The binder covered a largely helical surface of the target, where a hydrophobic strip of alanine and leucine side chains is flanked by two arginines on one side and by small and polar residues on the other, with a short acidic loop at one edge. The target was the phage gp6-like head-tail connector protein from *Staphylococcus pseudintermedius*, possibly a single domain of it. Connector proteins of this kind help join the phage capsid to its tail.

Target sequence: MLTLELEDVKNRLRIDHDFDDAEIKGLIQASEQEIQGAVSGYKKADAFYEDNALYRLAVVNQVGHHYESRATTSQFVKHDVAPSSLALIQSLRGAYALWKSDASNTE

Starting binder, 83 residues: SEEERERRAEEMERQFEREMEAIRRMFLDFLEDEYRIEKKKAKDDGDVEAALKKVKRQYKNFRKAMAVRREAFEEELEELEHQ

This is the structural model for those sequences.
């Protein structure tokens, strides 16, 4: 399962209304694509992400960043990726390297 | 100069350690929340035990990832000191 559930993301971000559901779904999809692209590129790595709390944290953090930025000016953020997400992505790259070297991993 | 390289290396080490601690705290908080969510969904003690095992596995994998990142940092630092 590559896409985080909308309601789980809303709960973690403490969003208790439905007004922005379509936007949040889009942000989840975009954030998953951005993070997976930065970590594993275009390689098939579904199993790495499927049960990975660090990955889920990275996605939720990125969605929260973009969701909050829509209510404020984005000129304070010059990058598409939140600063804390960059640190999480680097941590995920380390984890991905270990996962790839594991003889039990498969596409 | 040599003094500038040493001062820069010390600053890099302090910044790296602060960043690692910040990530660790953020991840532990997130993992605690995930555990609480899974525990609420649990139907019996077996489900609670499974949720706890998942948390332990996630933390173990996190420590391994941080070790890889620390090794890479130490390599970068060593290059700076011997350039």
């Amino acid at each position: 399962m590559l896409t985080l559930e909308l309601e789980d993301v809303k709960n973690r971000l403490r969003i208790d209304h439905d007004f922005d559901d379509a936007e949040i779904k889009g942000l989840i999809q975009a954030s998953e694509q951005e993070i997976q692209g930065a970590v594993s590129g275009y390689k098939k790595a579904d199993a790495f992400y499927e049960d990975n709390a660090l990955y889920r944290l990275a996605v939720v953090n990125q969605v929260g960043h973009h969701y909050e930025s829509r209510a404020t000016t984005s000129q304070f953020v010059k990058h598409d990726v939140a600063p804390s997400s960059l640190a999480l992505i680097q941590s995920l790259r380390g984890a991905y390297a270990l996962w790839k070297s594991d003889a039990s991993n498969t596409e | 100069s040599e003094e500038e390289r040493e001062r820069r290396a010390e600053e890099m080490e302090r910044q790296f350690e602060r960043e690692m601690e910040a990530i660790r705290r953020m991840f532990l908080d997130f993992l605690e929340d995930e555990y609480r969510i899974e525990k609420k969904k649990a139907k019996d003690d077996g489900d609670v035990e499974a949720a706890l095992k998942k948390v332990k596995r996630q933390y173990k994998n996190f420590r391994k990832a941080m070790a890889v990142r620390r090794e890479a940092f130490e390599e970068e630092l060593e290059e700076l000191e011997h350039q």

In the starting model, two binder helices lay on this surface. On helix 1, Phe27 and Phe30 met the target's Ala53 and Leu57, Ile23 and Glu19 met Ala87, and Glu34 formed salt bridges with Arg12 and Arg56. On helix 2, Lys54 and Arg57 paired with Asp51 in the target loop, Gln58 hydrogen-bonded to the backbone there, and Arg69 reached Ala87, Gln90 and Ser91. All structures were computed, and the binding outcomes reflect predicted interface quality with no experiment behind them. Each mutant was compared with the current lead, the best design up to that point.

### Trial 1: F27I and M66H

Binder Phe27, on helix 1, touched target Ala53, Leu54 and Leu57. Met66, on helix 2, rested against Ser91. The predicted call for the double mutant was worse, and the starting design remained the current lead. Ile27 kept all three of its neighbors, but His66 lost Ser91, and Phe30 no longer reached Val60. Isoleucine is smaller than phenylalanine and not aromatic, which may have weakened the packing, although the shares of the two mutations could not be separated.

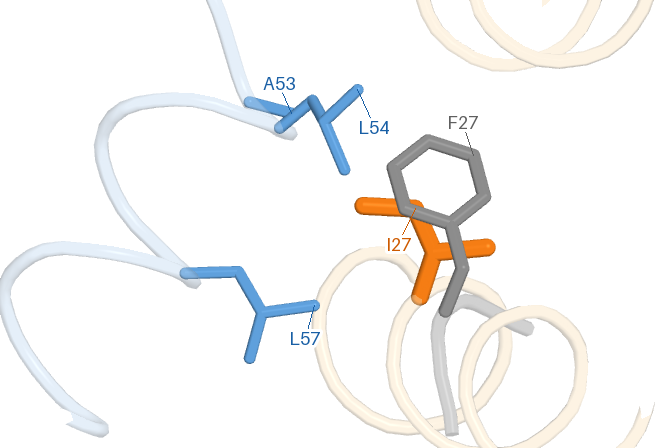
Close-up of F27I, with the old side chain in gray, the new one in orange and target residues Ala53, Leu54 and Leu57 in blue. Here and below, any dashes link polar atoms that lie close in one sampled model; the text follows the consensus of the predictions, so the two can differ.

### Trial 2: E19D and F30W

Glu19 lay against target Ala87. Phe30, further along helix 1, contacted Arg12, Ala53, Arg56, Leu57 and Val60. Predicted binding to the target was reduced with both mutations in place, so neither was carried forward. Asp19 still met Ala87, while Trp30 kept every neighbor except Ala53. Tryptophan's greater bulk may have suited this spot less well, but new contacts formed elsewhere, including a salt bridge from binder Asp33 to Arg12, and the contacts alone did not explain the loss.

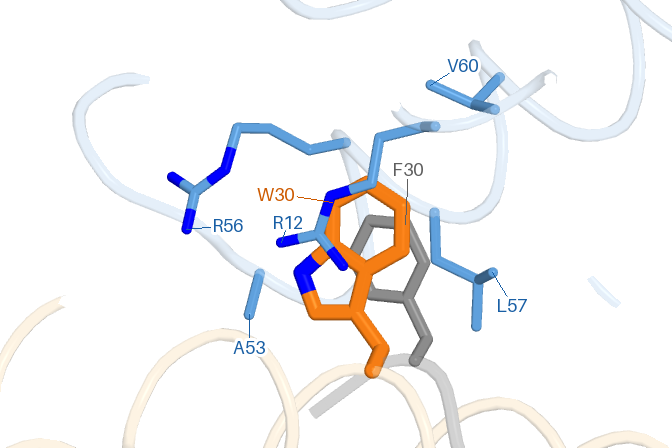
Close-up of F30W, with target residues Arg12, Ala53, Arg56, Leu57 and Val60.

### Trial 3: E34A, A65S and R69M

Glu34 held salt bridges with target Arg12 and Arg56. On helix 2, Ala65 touched Ala95, and Arg69 hydrogen-bonded to Ser91 and the backbone of Ala87 while lying against Gln90. The triple mutation appeared detrimental to predicted binding, and the current lead was unchanged. Ala34 now sat near Met1 and Leu2, Ser65 kept Ala95, and Met69 touched Gln90 and Ser91 without the hydrogen bonds. Lys54 also lost its salt bridge with Asp51. Neither alanine nor methionine carries a charge, so the loss of polar pairing probably contributed, even though binder Asp29 and Asp33 both gained salt bridges with Arg12.

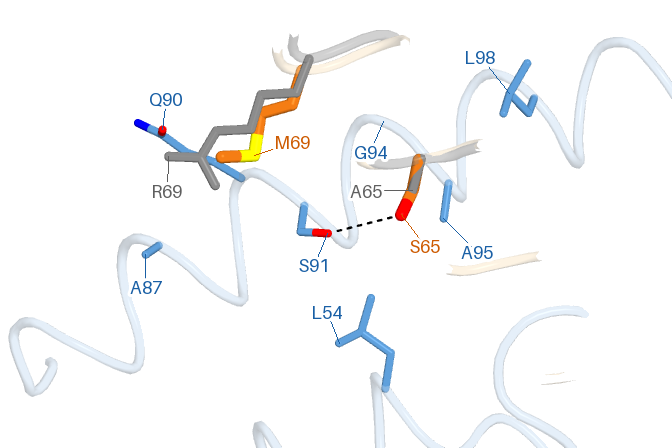
Close-up of R69M and A65S, with target residues Leu54, Ala87, Gln90, Ser91, Gly94, Ala95 and Leu98.

### Trial 4: F30I and E34D

These mutations changed two neighboring positions on helix 1: Phe30, with its five target contacts, and Glu34, paired with Arg12 and Arg56. The predicted call was worse, and the current lead stood. Ile30 kept Arg12, Ala53 and Leu57 but lost Arg56 and Val60. Asp34 preserved both salt bridges, as expected of a residue with the same charge. Since Asp33 also gained a salt bridge with Arg12, the contacts gave no clear reason for the drop.

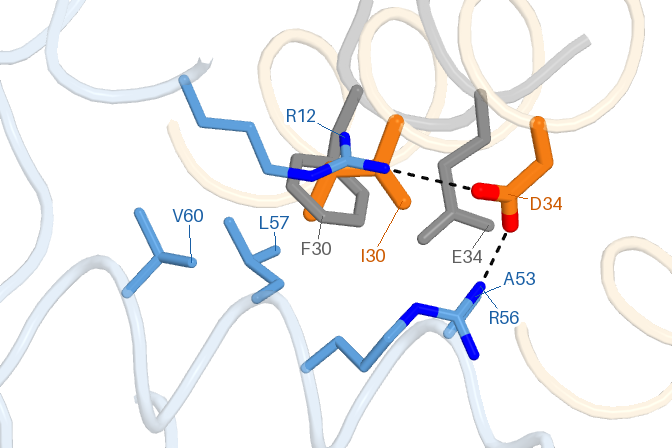
Close-up of F30I and E34D, with target residues Arg12, Ala53, Arg56, Leu57 and Val60.

### Trial 5: I23K, K54D and Q58L

Ile23 touched Ala87. Lys54 formed a salt bridge with Asp51, though it also sat near the like-charged Arg56. Gln58 hydrogen-bonded to the backbone of Asp51 and Ala53 and touched Asn52 and Ala53. Predicted binding to the target was strongly reduced, and none of the three mutations was kept. The model did not place this mutant reliably, so its new contacts could not be read. One plausible factor was K54D, which set an acidic side chain where a basic one had paired with Asp51.

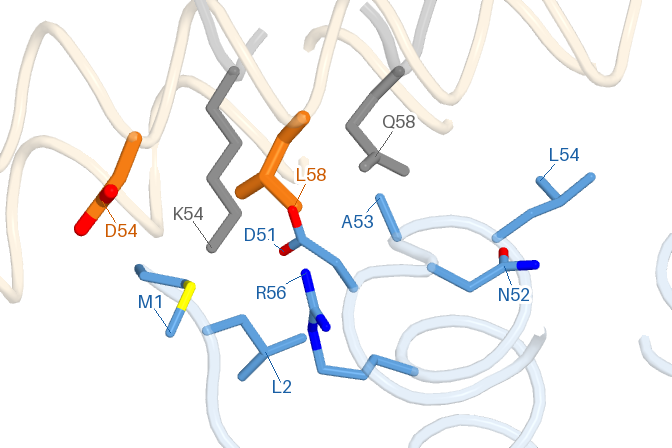
Close-up of Q58L and K54D, with target residues Met1, Leu2, Asp51, Asn52, Ala53, Leu54 and Arg56.

### Trial 6: M26L, F30Y and L31Y

All three positions lie on helix 1. Met26 touched Leu57, Phe30 held its broad set of contacts, and Leu31 only grazed Ala53. The triple mutation appeared highly detrimental to predicted binding, and the current lead was retained. No dependable placement on the target emerged, which left the individual effects unresolved. The two tyrosines added polar hydroxyl groups at or beside a mainly hydrophobic patch, a possible but unproven cause.

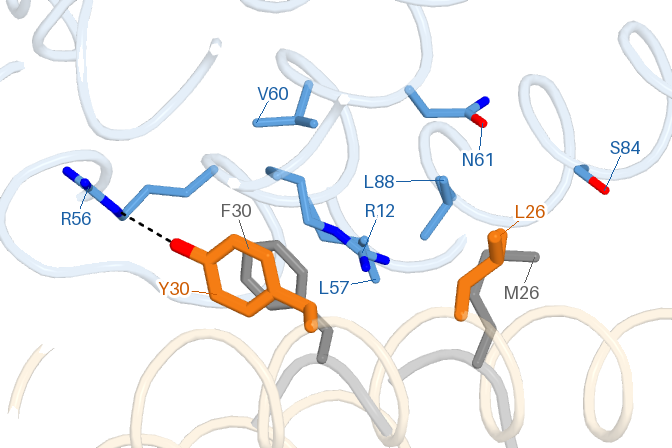
Close-up of F30Y and M26L, with target residues Arg12, Arg56, Leu57, Val60, Asn61, Ser84 and Leu88.

### Trial 7: E34I, Q58M and V68L

Glu34 paired with Arg12 and Arg56, Gln58 hydrogen-bonded to the backbone of Asp51 and Ala53, and Val68 lay against Gly94 and Leu98. The predicted call for the triple mutant was far worse, and the current lead did not change. The predicted complex was too uncertain to yield contacts. Isoleucine cannot form a salt bridge with arginine, and methionine lacks glutamine's amide, so lost polar pairing was a reasonable inference, with the contribution of V68L unknown.

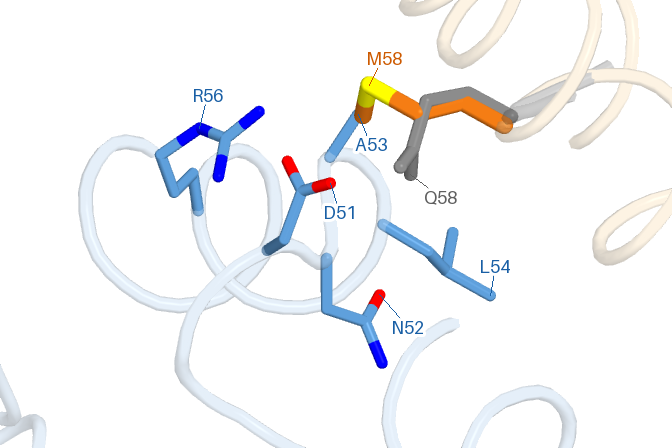
Close-up of Q58M, laid onto the earlier design's pose, with target residues Asp51, Asn52, Ala53, Leu54 and Arg56.

### Trial 8: F30L and R69G

Phe30 again had its five target contacts, and Arg69 had its hydrogen bonds to Ser91 and the Ala87 backbone. Predicted binding to the target was reduced, and both mutations were left behind. The binder shifted on the surface. Leu30 kept only Ala53 and Leu57, Gly69 had just a marginal touch on Gln90 and Ser91, and Glu34 lost its salt bridge with Arg12. Glycine has no side chain with which to replace arginine's interactions, which may account for part of the loss.

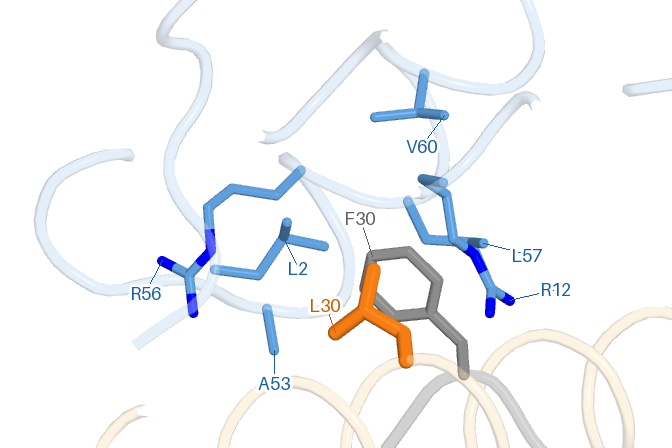
Close-up of F30L, with target residues Leu2, Arg12, Ala53, Arg56, Leu57 and Val60.

### Trial 9: E19D and A72S

Glu19 touched Ala87, whereas Ala72, on helix 2, had no lasting contact with the target. The pair of mutations appeared beneficial to predicted binding, and the double mutant became the current lead, carrying Asp19 and Ser72 forward. Asp19 kept both the negative charge and the contact with Ala87, Ser72 remained clear of the target, and Ile23 additionally reached Leu88. These modest changes did not explain the gain.

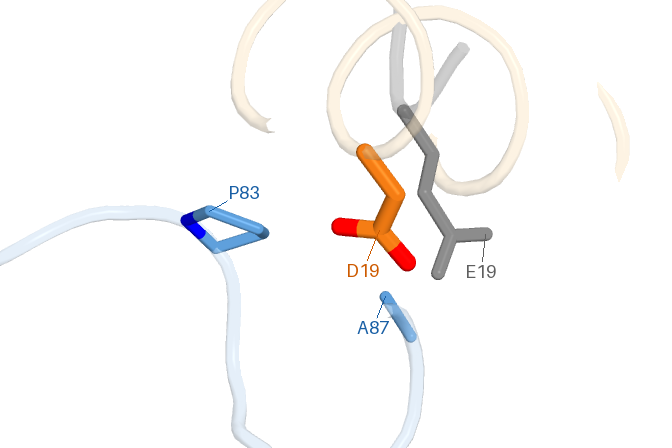
Close-up of E19D, with target residues Pro83 and Ala87.

### Trial 10: F27W, I37Q and Q58L

Phe27 touched Ala53, Leu54 and Leu57, Ile37 lightly met Arg12, and Gln58 hydrogen-bonded to the loop backbone. The predicted call was far worse, and the current lead was kept. This mutant, too, lacked a trustworthy placement. Leucine at position 58 cannot hydrogen-bond through its side chain, which may have mattered, but the larger Trp27 and the polar Gln37 were present at the same time.

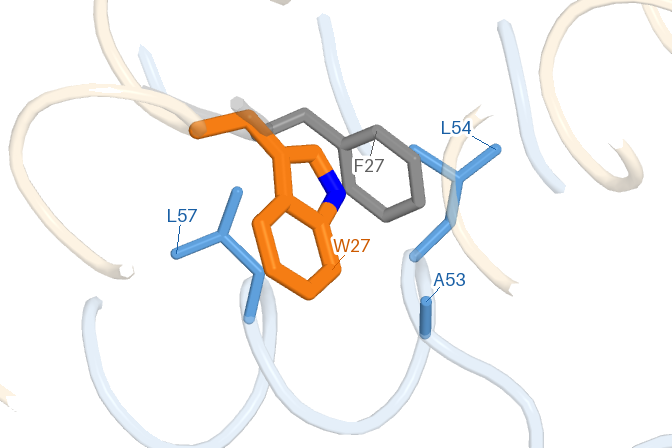
Close-up of F27W, with target residues Ala53, Leu54 and Leu57.

### Trial 11: F27I, F30V and Q58K

Here both helix 1 phenylalanines, which shared Ala53 and Leu57, were replaced together with Gln58, the residue bonded to the loop backbone. Predicted binding to the target was strongly reduced, and nothing was carried forward. The contacts were again unreadable for want of a reliable model. Isoleucine and valine are both smaller than phenylalanine, so the hydrophobic strip may have been underfilled, while the effect of a positive charge at position 58 could not be isolated.

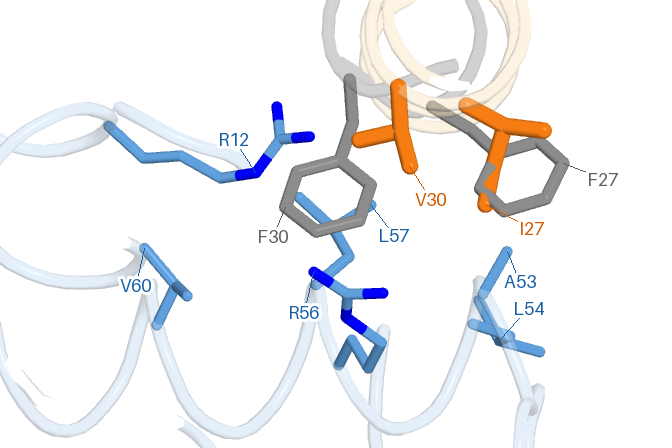
Close-up of F30V and F27I, with target residues Arg12, Ala53, Leu54, Arg56, Leu57 and Val60.

### Trial 12: D19F and F30V

Asp19, inherited from the current lead, touched Ala87, and Phe30 spanned Arg12, Ala53, Arg56, Leu57 and Val60. The double mutation appeared highly detrimental to predicted binding, and the current lead held. Its position on the target could not be predicted with confidence. D19F exchanged a small acidic side chain for a large aromatic one, and F30V removed an aromatic ring. Either change could have contributed.

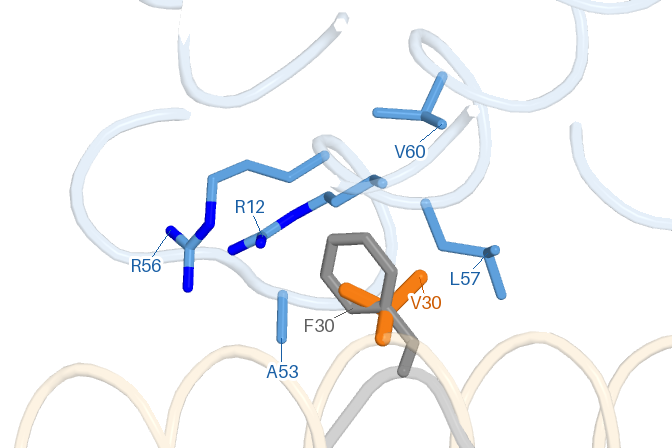
Close-up of F30V, laid onto the earlier design's pose, with target residues Arg12, Ala53, Arg56, Leu57 and Val60.

### Trial 13: A22I, E34D and Q58L

Ala22 had no lasting target contact, Glu34 met Arg12 and Arg56, and Gln58 bonded to the backbone of Asp51 and Ala53. The predicted call was far worse, with no change of lead. This time the contacts could be read. Asp34 kept both salt bridges and Ile22 only brushed Ser84, but Leu58 retained nothing except contact with Ala53. The binder also shifted, losing Phe27's contact with Leu54 and Ala65's with Ala95. The lost hydrogen bonds of Gln58 offered a likely partial reason.

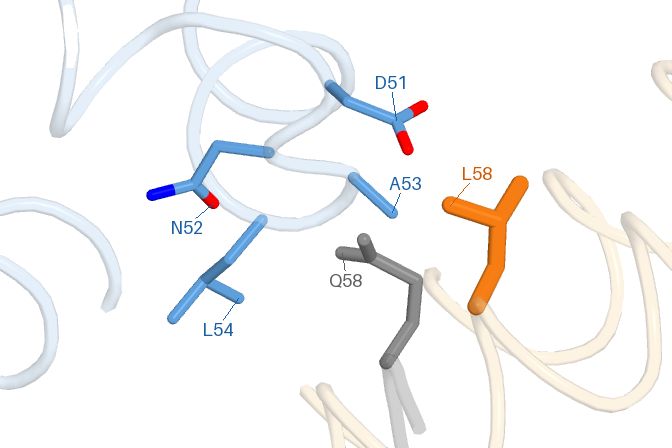
Close-up of Q58L, with target residues Asp51, Asn52, Ala53 and Leu54.

### Trial 14: A22S and M26G

Ala22 stood clear of the target, while Met26 touched Leu57 and Asn61 in the current lead. Predicted binding to the target was reduced, and both mutations were dropped. Ser22 made no lasting contact either, and Gly26 kept only a faint touch on Leu57. Replacing a long side chain with none probably left this part of the interface poorly filled.

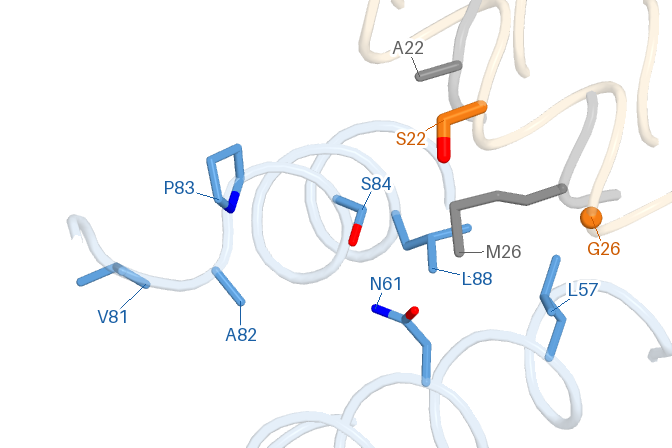
Close-up of M26G and A22S, with target residues Leu57, Asn61, Val81, Ala82, Pro83, Ser84 and Leu88.

### Trial 15: L31F and I37Q

Both helix 1 residues had been peripheral, Leu31 grazing Ala53 and Ile37 grazing Arg12. The pair appeared highly detrimental to predicted binding, and the current lead stayed in place. Phe31 and Gln37 both lost those slight contacts. On helix 2, Met66 gave up Ser91 as Arg69 gained it. Such small differences did not account for so large a drop.

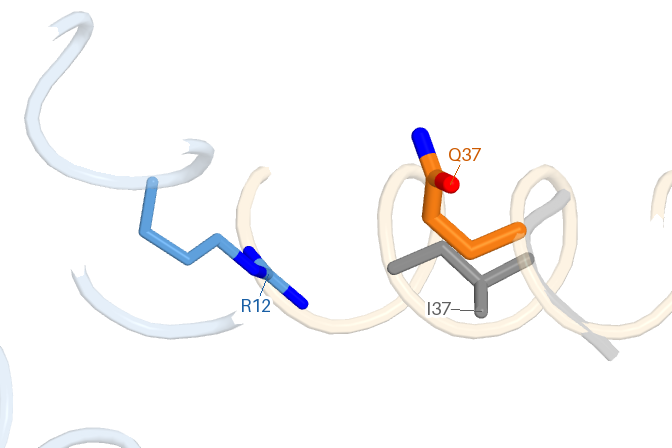
Close-up of I37Q, with target residue Arg12.

### Trial 16: R8I and Q58N

Arg8, near the start of helix 1, made no lasting target contact. Gln58 hydrogen-bonded to the backbone of Asp51 and Ala53 and touched Asn52 and Ala53. The predicted call was better, and this mutant became the current lead, adding Ile8 and Asn58 to Asp19 and Ser72. Asn58 kept the hydrogen bond to the Ala53 backbone but lost Asp51 and Asn52, while Arg69 gained contact with Ser91. Asparagine retains glutamine's amide on a shorter side chain, which may explain why the change was tolerated, but not why the prediction improved.

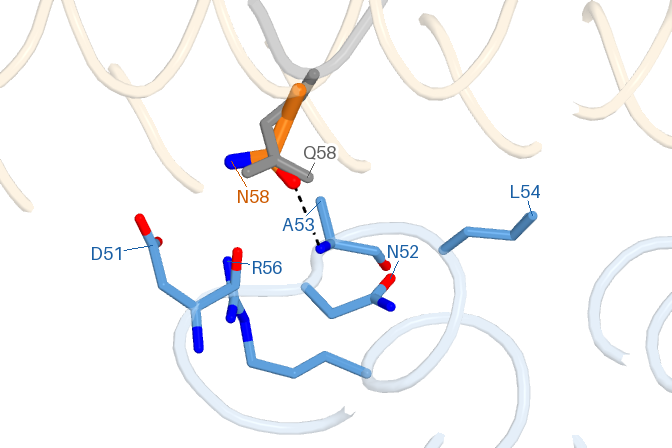
Close-up of Q58N, with target residues Asp51, Asn52, Ala53, Leu54 and Arg56.

### Trial 17: M26Q, F30L and D45E

Met26 touched Leu57 and Asn61, Phe30 held its five contacts, and Asp45, on helix 2, was away from the target. Predicted binding to the target was improved, and all three mutations entered the current lead. Gln26 kept Leu57 and hydrogen-bonded to Asn61. Leu30 retained Arg12, Ala53 and Leu57, and Asn58 gained a hydrogen bond to Asp51. Against this, Glu34 lost its salt bridge with Arg12. Glutamine's polar amide suits Asn61 better than methionine's side chain does, a plausible contribution to the gain.

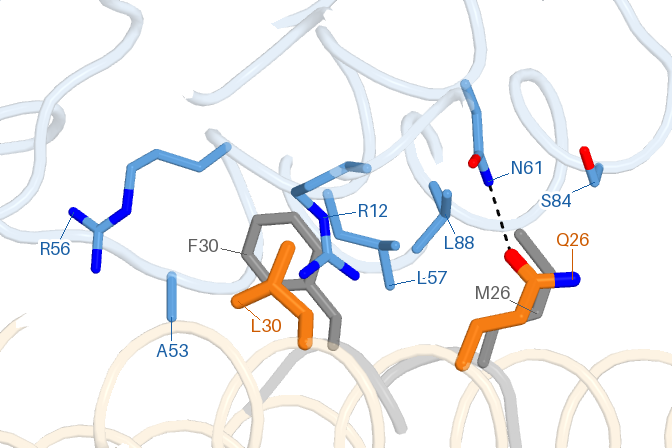
Close-up of F30L and M26Q, with target residues Arg12, Ala53, Arg56, Leu57, Asn61, Ser84 and Leu88.

### Trial 18: D29W and F62M

Asp29, on helix 1, formed a salt bridge with Arg12, and Phe62, on helix 2, lay against Leu54. The double mutation appeared detrimental to predicted binding, and neither change was kept. Trp29 had only a glancing contact with Arg12, and Met62 lost Leu54. Tryptophan is uncharged and cannot replace aspartate's salt bridge, a likely part of the loss.

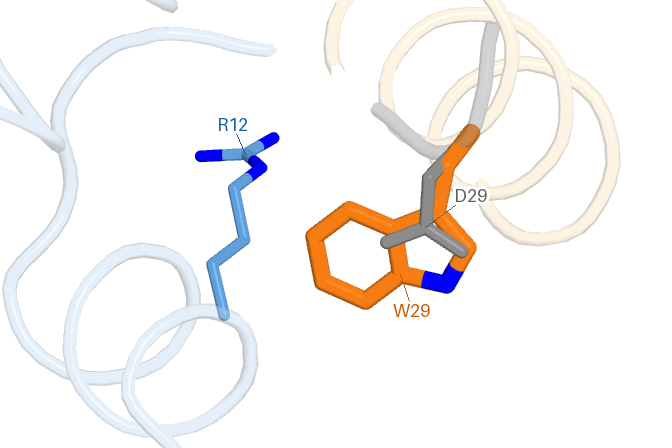
Close-up of D29W, with target residue Arg12.

### Final design

The best design overall was the mutant from trial 17, predicted to be far better than the starting binder. It carried R8I, E19D, M26Q, F30L, D45E, Q58N and A72S.

Final binder: SEEERERIAEEMERQFERDMEAIRRQFLDLLEDEYRIEKKKAKDEGDVEAALKKVKRNYKNFRKAMAVRRESFEEELEELEHQ

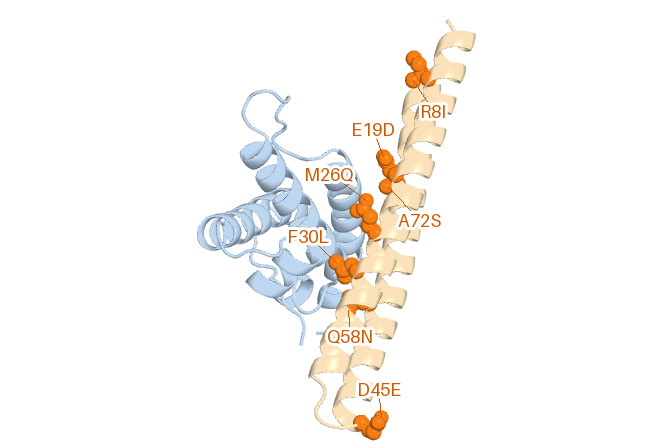
The whole final complex, with the target in pale blue, the binder in pale orange and the side chains that differ from the start as orange spheres.

### What this target wants from a binder

The predictions favored a hydrophobic core on helix 1, with Ile23 against Ala87 and Leu88, and Phe27 against Ala53 and Leu54. Every replacement tried at position 27 accompanied a loss. Position 30 accepted leucine in the final combination, though leucine also appeared in a weaker mutant; tryptophan, tyrosine, isoleucine and valine appeared only in weaker ones. At position 26, glutamine suited Leu57 and Asn61, whereas leucine and glycine accompanied losses.

Around this core, the predictions favored acidic residues at positions 29, 33 and 34 facing Arg12 and Arg56, and basic residues at 54 and 57 facing Asp51. Position 58 called for a neutral amide: asparagine was in the improved designs, while leucine, methionine and lysine always accompanied large predicted losses. Arg69 served the polar edge at Gln90 and Ser91, and Phe62 covered Leu54.

The substitutions to avoid were uncharged residues at 29 or 34, an acidic residue at 54, hydrophobic residues at 58, and the loss of the Arg69 side chain. Because every mutant combined several mutations, these remain inferences about positions, not isolated effects.